The surface this binder covers is a helical face, where exposed phenylalanines lie among small polar side chains and scattered charges. It belongs to a nucleotidyltransferase substrate binding protein from Gammaproteobacteria.

Here is the target: MLYLNVEHLRRCMQTLDSSLTFYRKAEPDSIDQEVFRNAIIKSYELTQETAFKLLKKALKAYGHGGKKLESIPIKTFCAWLLIMT

And here is our starting nanobody: QVQLVESGGGLVQAGGSLRLSCAASGFTIKTSDIYWYRQAPGKEREWVAAISALSDIIRYADSVKGRFTISRDNAKNTVYLQMNSLKPEDTAVYYCNVDTRRIFRGGGEYWGQGTQVTVSA

Here is the predicted structure of the unmutated complex.
């Protein structure tokens, strides 16, 4: 039985969304604009890293019990990520 | 339907304090970035303060730093602006604003109707 805790991924995605909004509203060429640009990059990296860890966990679970991993884990994981956003 | 209602404005002497409230309905502020703006008569609306959904990003306009504090109470679905050491130039209509635009889905920008703050000399 596969259990995935997605709360860290949710937080990473929320931080990315907030960083983009604050970047859009920051004064051009300000220190804050630079700060939020960097926050976008870091939050994107963390989101990607967290999503890959969850995917890796899901693939390992299906690798122990299943043969249709490409069609099941990928589709399920992508749909699940879209629901989360 | 999304609604933002500001309250807590009024008339106050210079050096005084007020706490503004922005009560949200139709959505949860838990996942929302919330902003305060103000508009004085004959002037353009200006940004005052912001707090991110996770409260890990908090920003203030230079003109209010050290005097104003933004905070949130997710249980009451309400954001606050504590205004201390008020000056006559803080006189304005204060608006809360939420921006729900997201990377993977549509969203909107919503405004309250505003609350008047008047600071007398």
């Amino acid at each position: 039985m596969l259990y995935l805790n997605v709360e860290h991924l949710r937080r990473c995605m929320q931080t990315l969304d907030s960083s983009l909004t604050f970047y859009r509203k920051a004064e051009p060429d300000s220190i804050d604009q630079e700060v939020f640009r960097n926050a976008i990059i870091k939050s994107y990296e963390l989101t990607q890293e967290t999503a890959f860890k969850l995917l890796k966990k899901a693939l390992k679970a299906y690798g122990h019990g299943g043969k249709k991993l490409e069609s099941i884990p990928i589709k399920t994981f992508c749909a699940w990520l879209l629901i989360m956003t | 339907q999304v609604q933002l209602v500001e309250s807590g404005g009024g008339l106050v002497q210079a050096g005084g304090s007020l706490r503004l409230s922005c009560a949200a309905s139709g959505f949860t502020i838990k996942t929302s970035d919330i902003y305060w703006y103000r508009q004085a008569p004959g002037k353009e609306r200006e940004w005052v303060a912001a707090i991110s959904a996770l409260s890990d990003i908090i920003r203030y306009a230079d003109s209010v730093k050290g005097r104003f504090t933004i905070s949130r109470d997710n249980a009451k679905n309400t954001v606050y602006l504590q205004m201390n050491s008020l000056k006559p130039e803080d006189t304005a209509v204060y608006y809360c604003n939420v921006d729900t635009r997201r990377i993977f889905r549509g969203g909107g920008e919503y405004w309250g109707q505003g609350t008047q703050v008047t600071v007398s000399a």

The binder's CDR1 loop lies over target Ser18, Thr21, Phe22 and Lys25. CDR2 gathers around target Phe22, Phe36 and Gln14, while CDR3 crosses target Asp17 toward Met13. Every structure here is modelled, and every verdict on binding is predicted from those models rather than measured. We compare each mutant with the baseline, the best design so far.

## Tyr35 to Ser

We begin with binder Tyr35, whose ring rests against target Thr21, Phe22 and Lys25. Changing it to Ser is expected to improve binding, and this becomes our baseline.

The serine hydrogen bonds to target Lys25, and binder Asp33 gains a hydrogen bond to target Thr21, although binder Glu109 loses its salt bridge to Lys25. Removing the ring probably lets CDR1 settle closer to the helix.

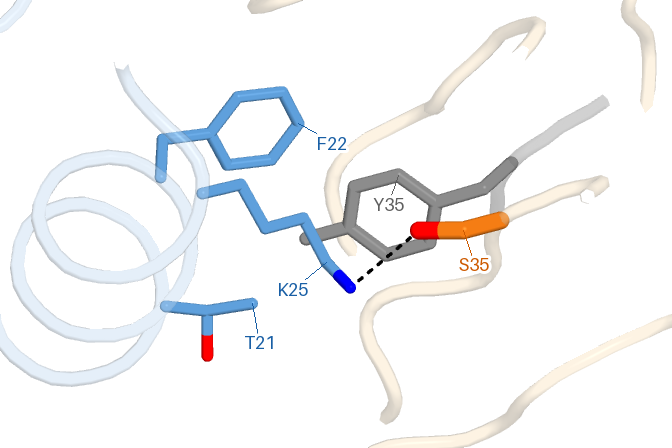
Tyr35 to Ser, with the old side chain gray, the new one orange, and target Thr21, Phe22 and Lys25 blue. In every panel, a dashed line is a polar contact in that particular model; only those that persist from model to model count as bonds in the text.

## Ser52 to Tyr

Binder Ser52, in CDR2, sits against target Phe22. Should it become Tyr, predicted recognition of the target deteriorates sharply.

No reliable binding arrangement emerges, perhaps because there is no room for a ring here. We keep the serine.

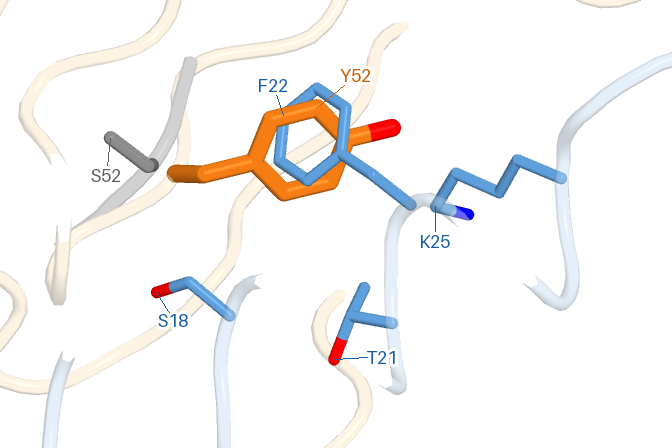
Ser52 to Tyr, overlaid on the earlier pose, with target Ser18, Thr21, Phe22 and Lys25.

## Asp56 to Asn

Next is Asp56 to Asn, at a CDR2 position with no lasting target contact. This mutant's computed binding is on par with the baseline's.

Asparagine finds no steady partner either, so the charge seems to matter little. Asp56 stays.

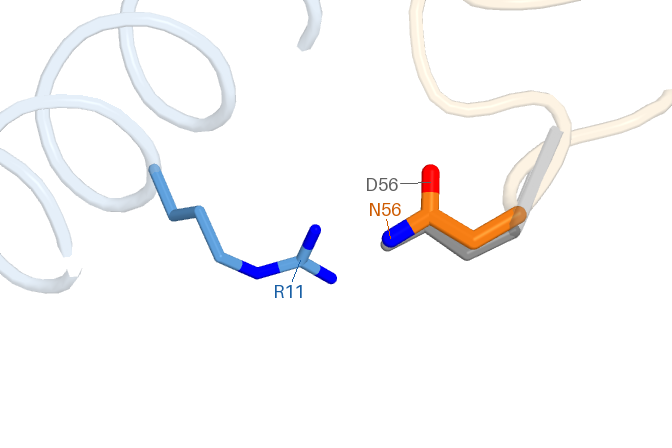
Asp56 to Asn, shown with target Arg11.

## Ser52 to Ala, Ile57 to Leu, Phe104 to Leu

Binder Ser52 touches target Phe22, Ile57 touches target Phe22 and Phe36, and Phe104 in CDR3 meets target Met13, Leu16 and Thr47. With Ala, Leu and Leu in their respective places, the binder is predicted to bind far worse.

Without a trustworthy model of the complex, we cannot assign blame, and we keep none of them.

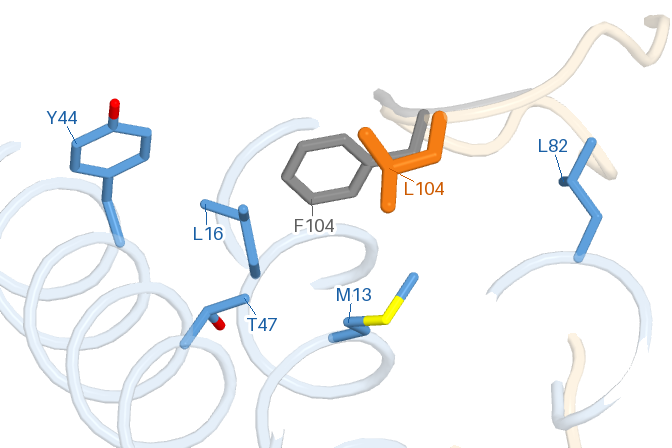
Phe104 to Leu, with target Met13, Leu16, Tyr44, Thr47 and Leu82.

## Ser52 to Trp, Ala53 to Leu, Arg102 to Lys

Binder Ser52 and Ala53 lie against target Phe22 and Gln14 respectively, and binder Arg102 forms a salt bridge with target Asp17. Grafting Trp, Leu and Lys onto these positions greatly loosens the modelled grip.

Again there is no dependable pose, and the baseline stands. Crowding in CDR2 is plausible, but the substitutions cannot be separated.

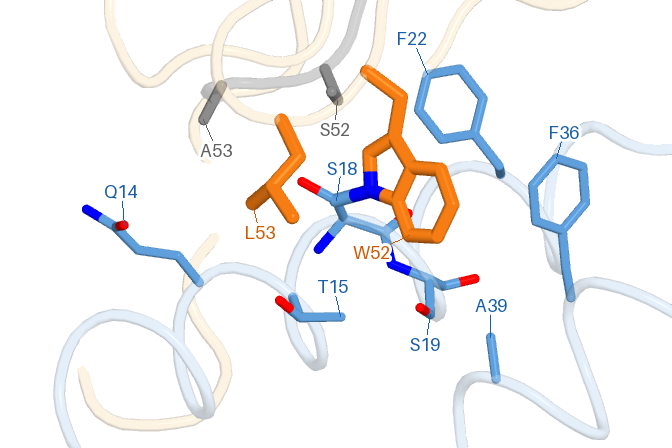
Ser52 to Trp and Ala53 to Leu, with target residues including Gln14, Ser18 and Phe22.

## Ile57 to Tyr

Binder Ile57 leans on target Phe22 and Phe36. Substituting Tyr is expected to improve binding, and we carry it forward.

Tyrosine keeps both contacts, reaches target Ser18 and Ser19, and hydrogen bonds to Ser19. A broad ring probably covers this aromatic patch more fully than isoleucine does.

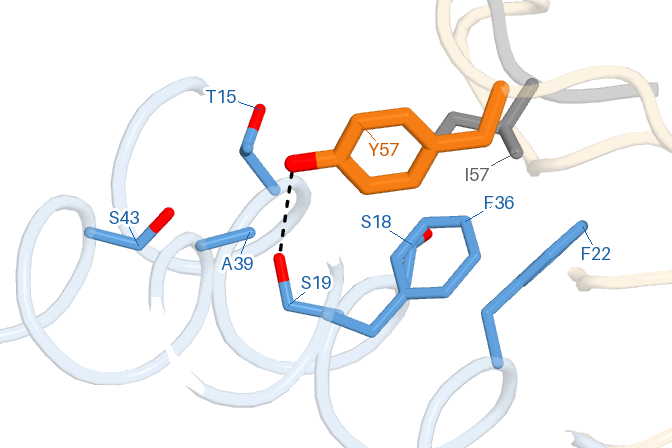
Ile57 to Tyr, with target residues including Ser18, Ser19, Phe22 and Phe36.

## Arg59 to Trp

Nearby, binder Arg59 runs along target Phe22 and Phe36 and forms a salt bridge with target Asp32. Should we put Trp here, computed recognition deteriorates badly, so arginine stays.

Tryptophan contacts target Phe22, Val35, Phe36 and Ala39, but the salt bridge goes, as does binder Asp33's hydrogen bond to target Thr21. Extra hydrophobic contact apparently cannot repay those losses.

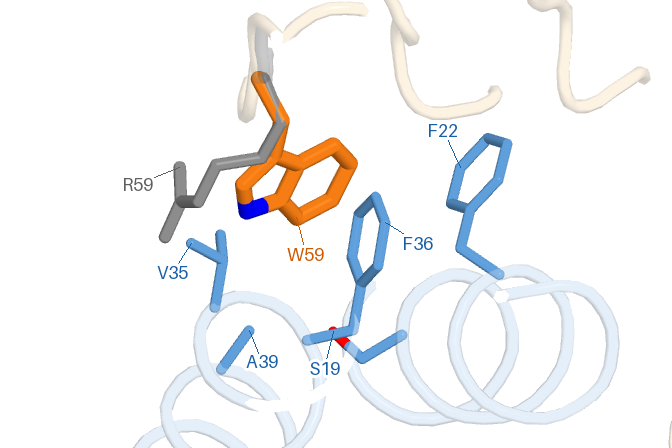
Arg59 to Trp, with the old binder overlaid on the new pose, near target Phe22, Val35, Phe36 and Ala39.

## Ile34 to Pro

Now consider Ile34 to Pro, at a CDR1 position without steady target contact. Predicted binding is about level with the baseline.

Proline makes no lasting contact either. Binder Glu109 regains its salt bridge to target Lys25 without evident benefit, and we keep isoleucine.

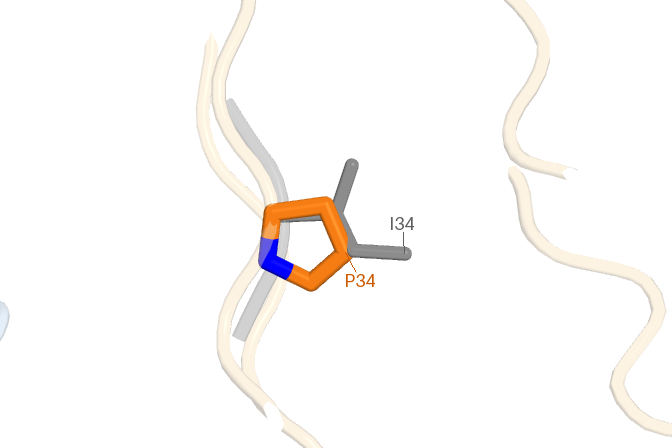
Ile34 to Pro, with no target residue near enough to draw.

## Arg102 to Thr

In the current baseline, binder Arg102 simply rests against target Asp17. With Thr in its place, the model suggests much the same binding.

Threonine still touches Asp17, which may be enough here. Around target Arg24, a salt bridge from binder Asp99 and a repulsion from binder Arg101 both vanish, possibly cancelling out. Arg102 remains.

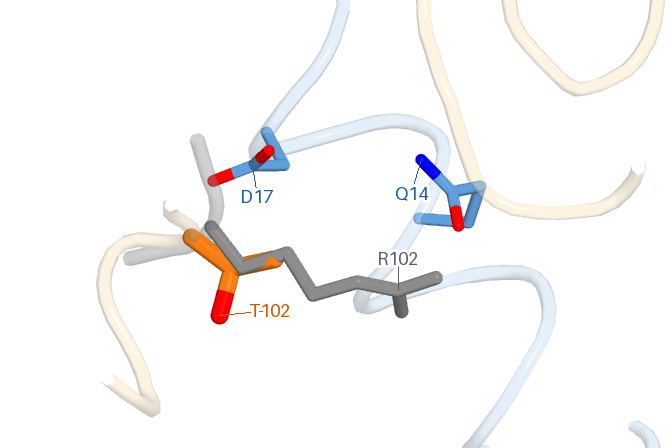
Arg102 to Thr, with target Gln14 and Asp17.

## Thr31 to Asp, Tyr57 to Phe, Phe104 to Leu

Binder Thr31 grazes target Gln14, Tyr57 covers the aromatic patch, and Phe104 now meets target Met13, Lys75 and Cys78. Grafting on Asp, Phe and Leu, respectively, improves the predicted grip and gives us a new baseline.

Asp31 hydrogen bonds to target Gln14. Phe57 gives up the hydrogen bond to target Ser19 but adds target Thr15 and Ala39, and Leu104 adds target Ala79. Binder Asp99 and Glu109 also form salt bridges with target Lys25. This mutant alone cannot tell us which substitution helps.

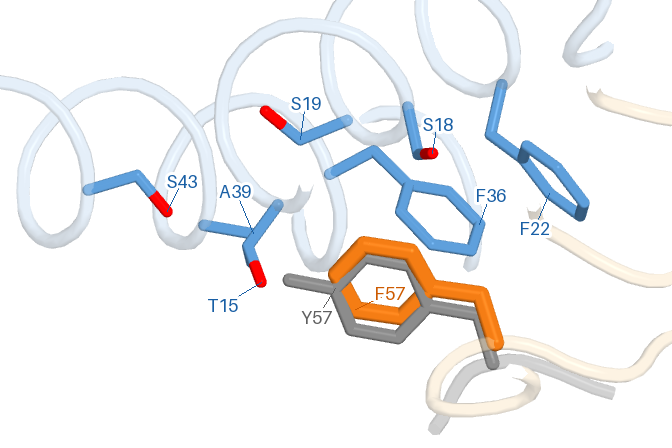
Tyr57 to Phe, with target residues including Thr15, Ser19, Phe22, Phe36 and Ala39.

## Arg102 to Leu

Binder Arg102 now has a salt bridge to target Asp17 and a hydrogen bond to target Gln14. Substituting Leu is expected to weaken binding, so we decline it.

Leucine only brushes Asp17, and binder Asn97 loses its hydrogen bond to target Lys25. Since threonine is tolerated in the earlier baseline, polarity may matter more here than charge itself.

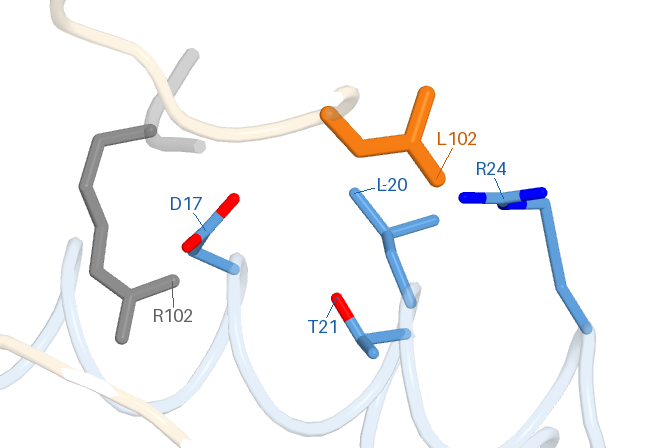
Arg102 to Leu, with the old binder overlaid on the new pose, near target Asp17, Leu20, Thr21 and Arg24.

## Leu104 to Phe

Binder Leu104 nestles among target Met13, Lys75, Cys78 and Ala79. Should it revert to Phe, predicted recognition deteriorates.

The ring keeps only Met13, and binder Asp99 loses its salt bridge to target Lys25. This isolates a contribution from leucine, which we retain; its smaller, branched shape probably fits better between the helices.

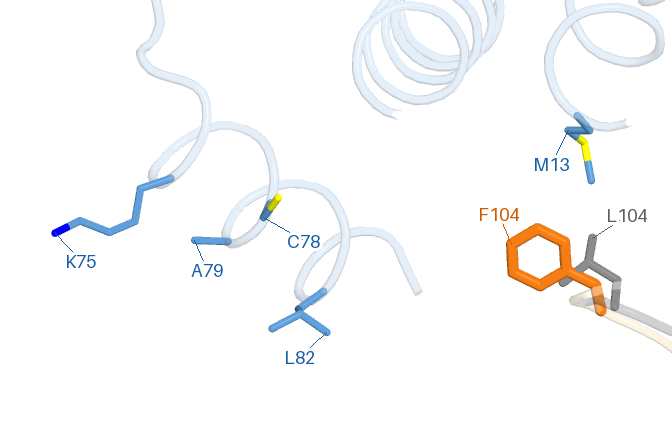
Leu104 to Phe, with target Met13, Lys75, Cys78, Ala79 and Leu82.

## Ser35 to Tyr

Binder Ser35 by now makes only glancing contact with target Lys25. We assess its return to Tyr, and computed binding is far weaker than the baseline's.

The ring presses against Lys25, while binder Asp31 and Asp33 lose their hydrogen bonds to target Gln14 and Thr21. Serine stays, and its value seems to lie in leaving its neighbours room.

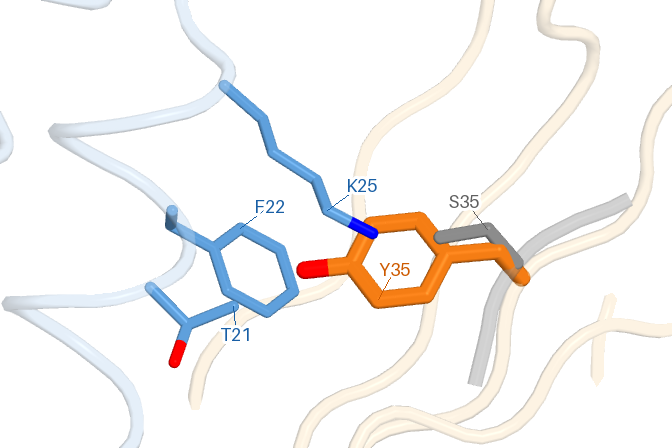
Ser35 to Tyr, with target Thr21, Phe22 and Lys25.

## Ser52, Asp56 and Asp99 to Thr

Binder Ser52 touches target Phe22, Asp56 now hydrogen bonds to target Thr15, and Asp99 meets target Thr21 and pairs with target Lys25. With Thr at all three, the binder is predicted to bind far worse, and we keep the baseline.

No credible pose is available to explain this. Every mutant altering Ser52 ends this way, suggesting a tight fit, though only tyrosine is tested alone.

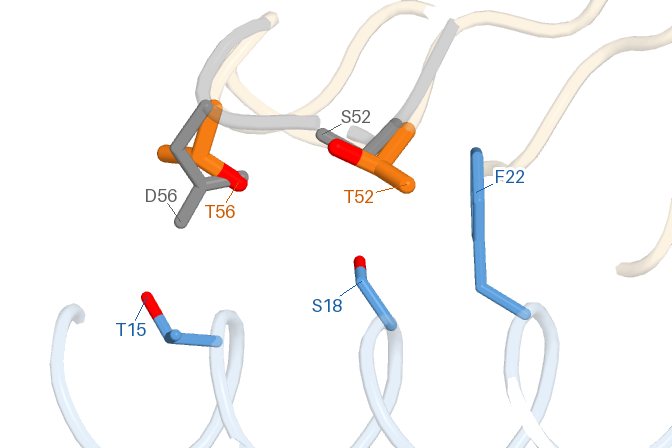
Ser52 to Thr and Asp56 to Thr, overlaid on the earlier pose, with target Thr15, Ser18 and Phe22.

## Asp33 to Ser, Asp56 to Asn, Arg102 to Lys

Binder Asp33 hydrogen bonds to target Ser18 and Thr21, and Asp56 to target Thr15, while Arg102 holds target Gln14 and Asp17. Grafting on Ser, Asn and Lys, respectively, loosens the modelled grip, so none is kept.

Asn56 preserves its hydrogen bond, but Ser33 merely touches target Thr21, and Lys102 meets target Asp17 without a salt bridge. Lost polar contacts at either position could be responsible.

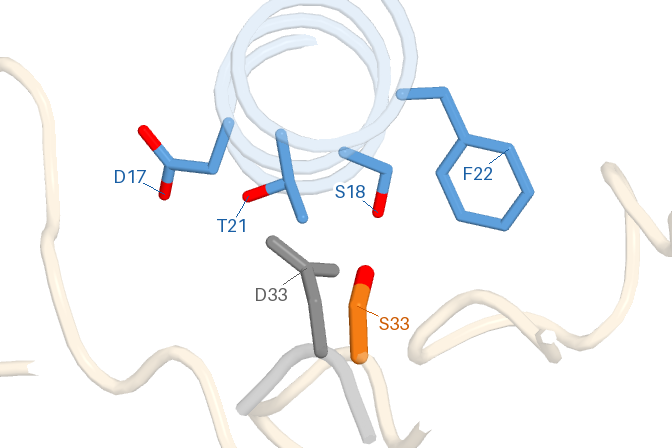
Asp33 to Ser, with target Asp17, Ser18, Thr21 and Phe22.

## Lys30 to Ala, Phe57 to Tyr, Leu104 to Phe

Binder Lys30 skims target Gln14, Phe57 covers the aromatic patch, and Leu104 sits between target Met13 and Ala79. Changing them to Ala, Tyr and Phe is expected to weaken binding, and the baseline holds.

Ala30 has no steady contact, Tyr57 trades target Thr15 and Ala39 for a hydrogen bond to target Ser19, and Phe104 keeps only target Met13. Phe104 is unfavorable by itself, so the other substitutions need not be at fault.

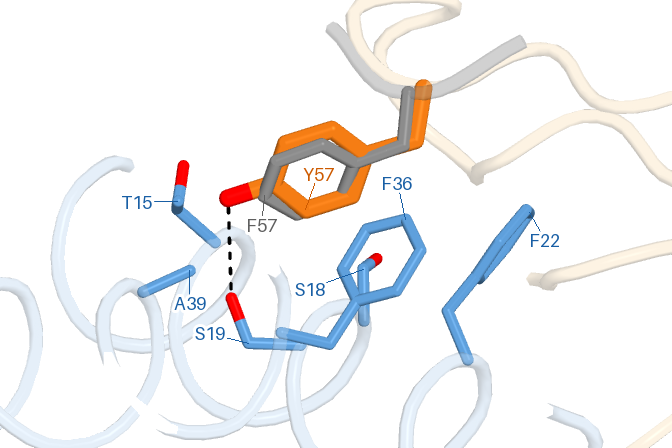
Phe57 to Tyr, with target Thr15, Ser18, Ser19, Phe22, Phe36 and Ala39.

## What this target wants

The best design overall carries Thr31 to Asp, Tyr35 to Ser, Ile57 to Phe and Phe104 to Leu. It is predicted to bind far better than the start, with moderate confidence in the modelled interface.

Here is its sequence: QVQLVESGGGLVQAGGSLRLSCAASGFTIKDSDISWYRQAPGKEREWVAAISALSDFIRYADSVKGRFTISRDNAKNTVYLQMNSLKPEDTAVYYCNVDTRRILRGGGEYWGQGTQVTVSA

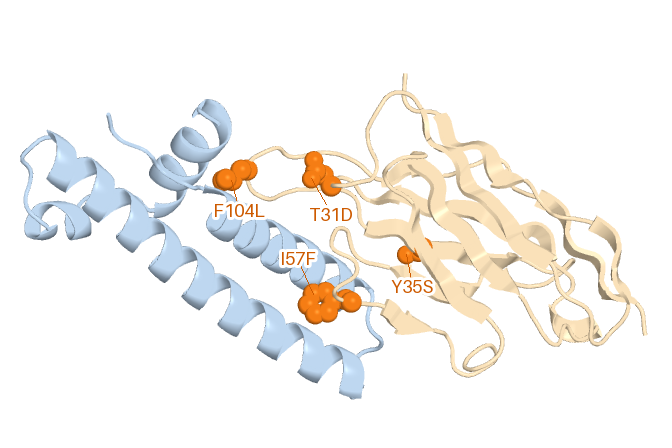
The whole final complex, with the target pale blue, the binder pale orange, and side chains that differ from the start as orange spheres.

The predictions favor an aromatic ring at binder position 57, against target Phe22 and Phe36, and leucine at 104, beside target Met13 and Ala79. Around these they favor polar partners: binder Arg59 for target Asp32, a polar residue at 102 for target Asp17, and probably binder Asp33 for target Ser18 and Thr21. Binder Asp31 reaches target Gln14, and binder Asp99 and Glu109 pair with target Lys25, though their individual worth is untested.

The predictions also favor a small serine at binder position 35 and leaving Ser52 alone. They argue against bulky rings at either site, and against trading the arginines at 59 and 102 for hydrophobic side chains.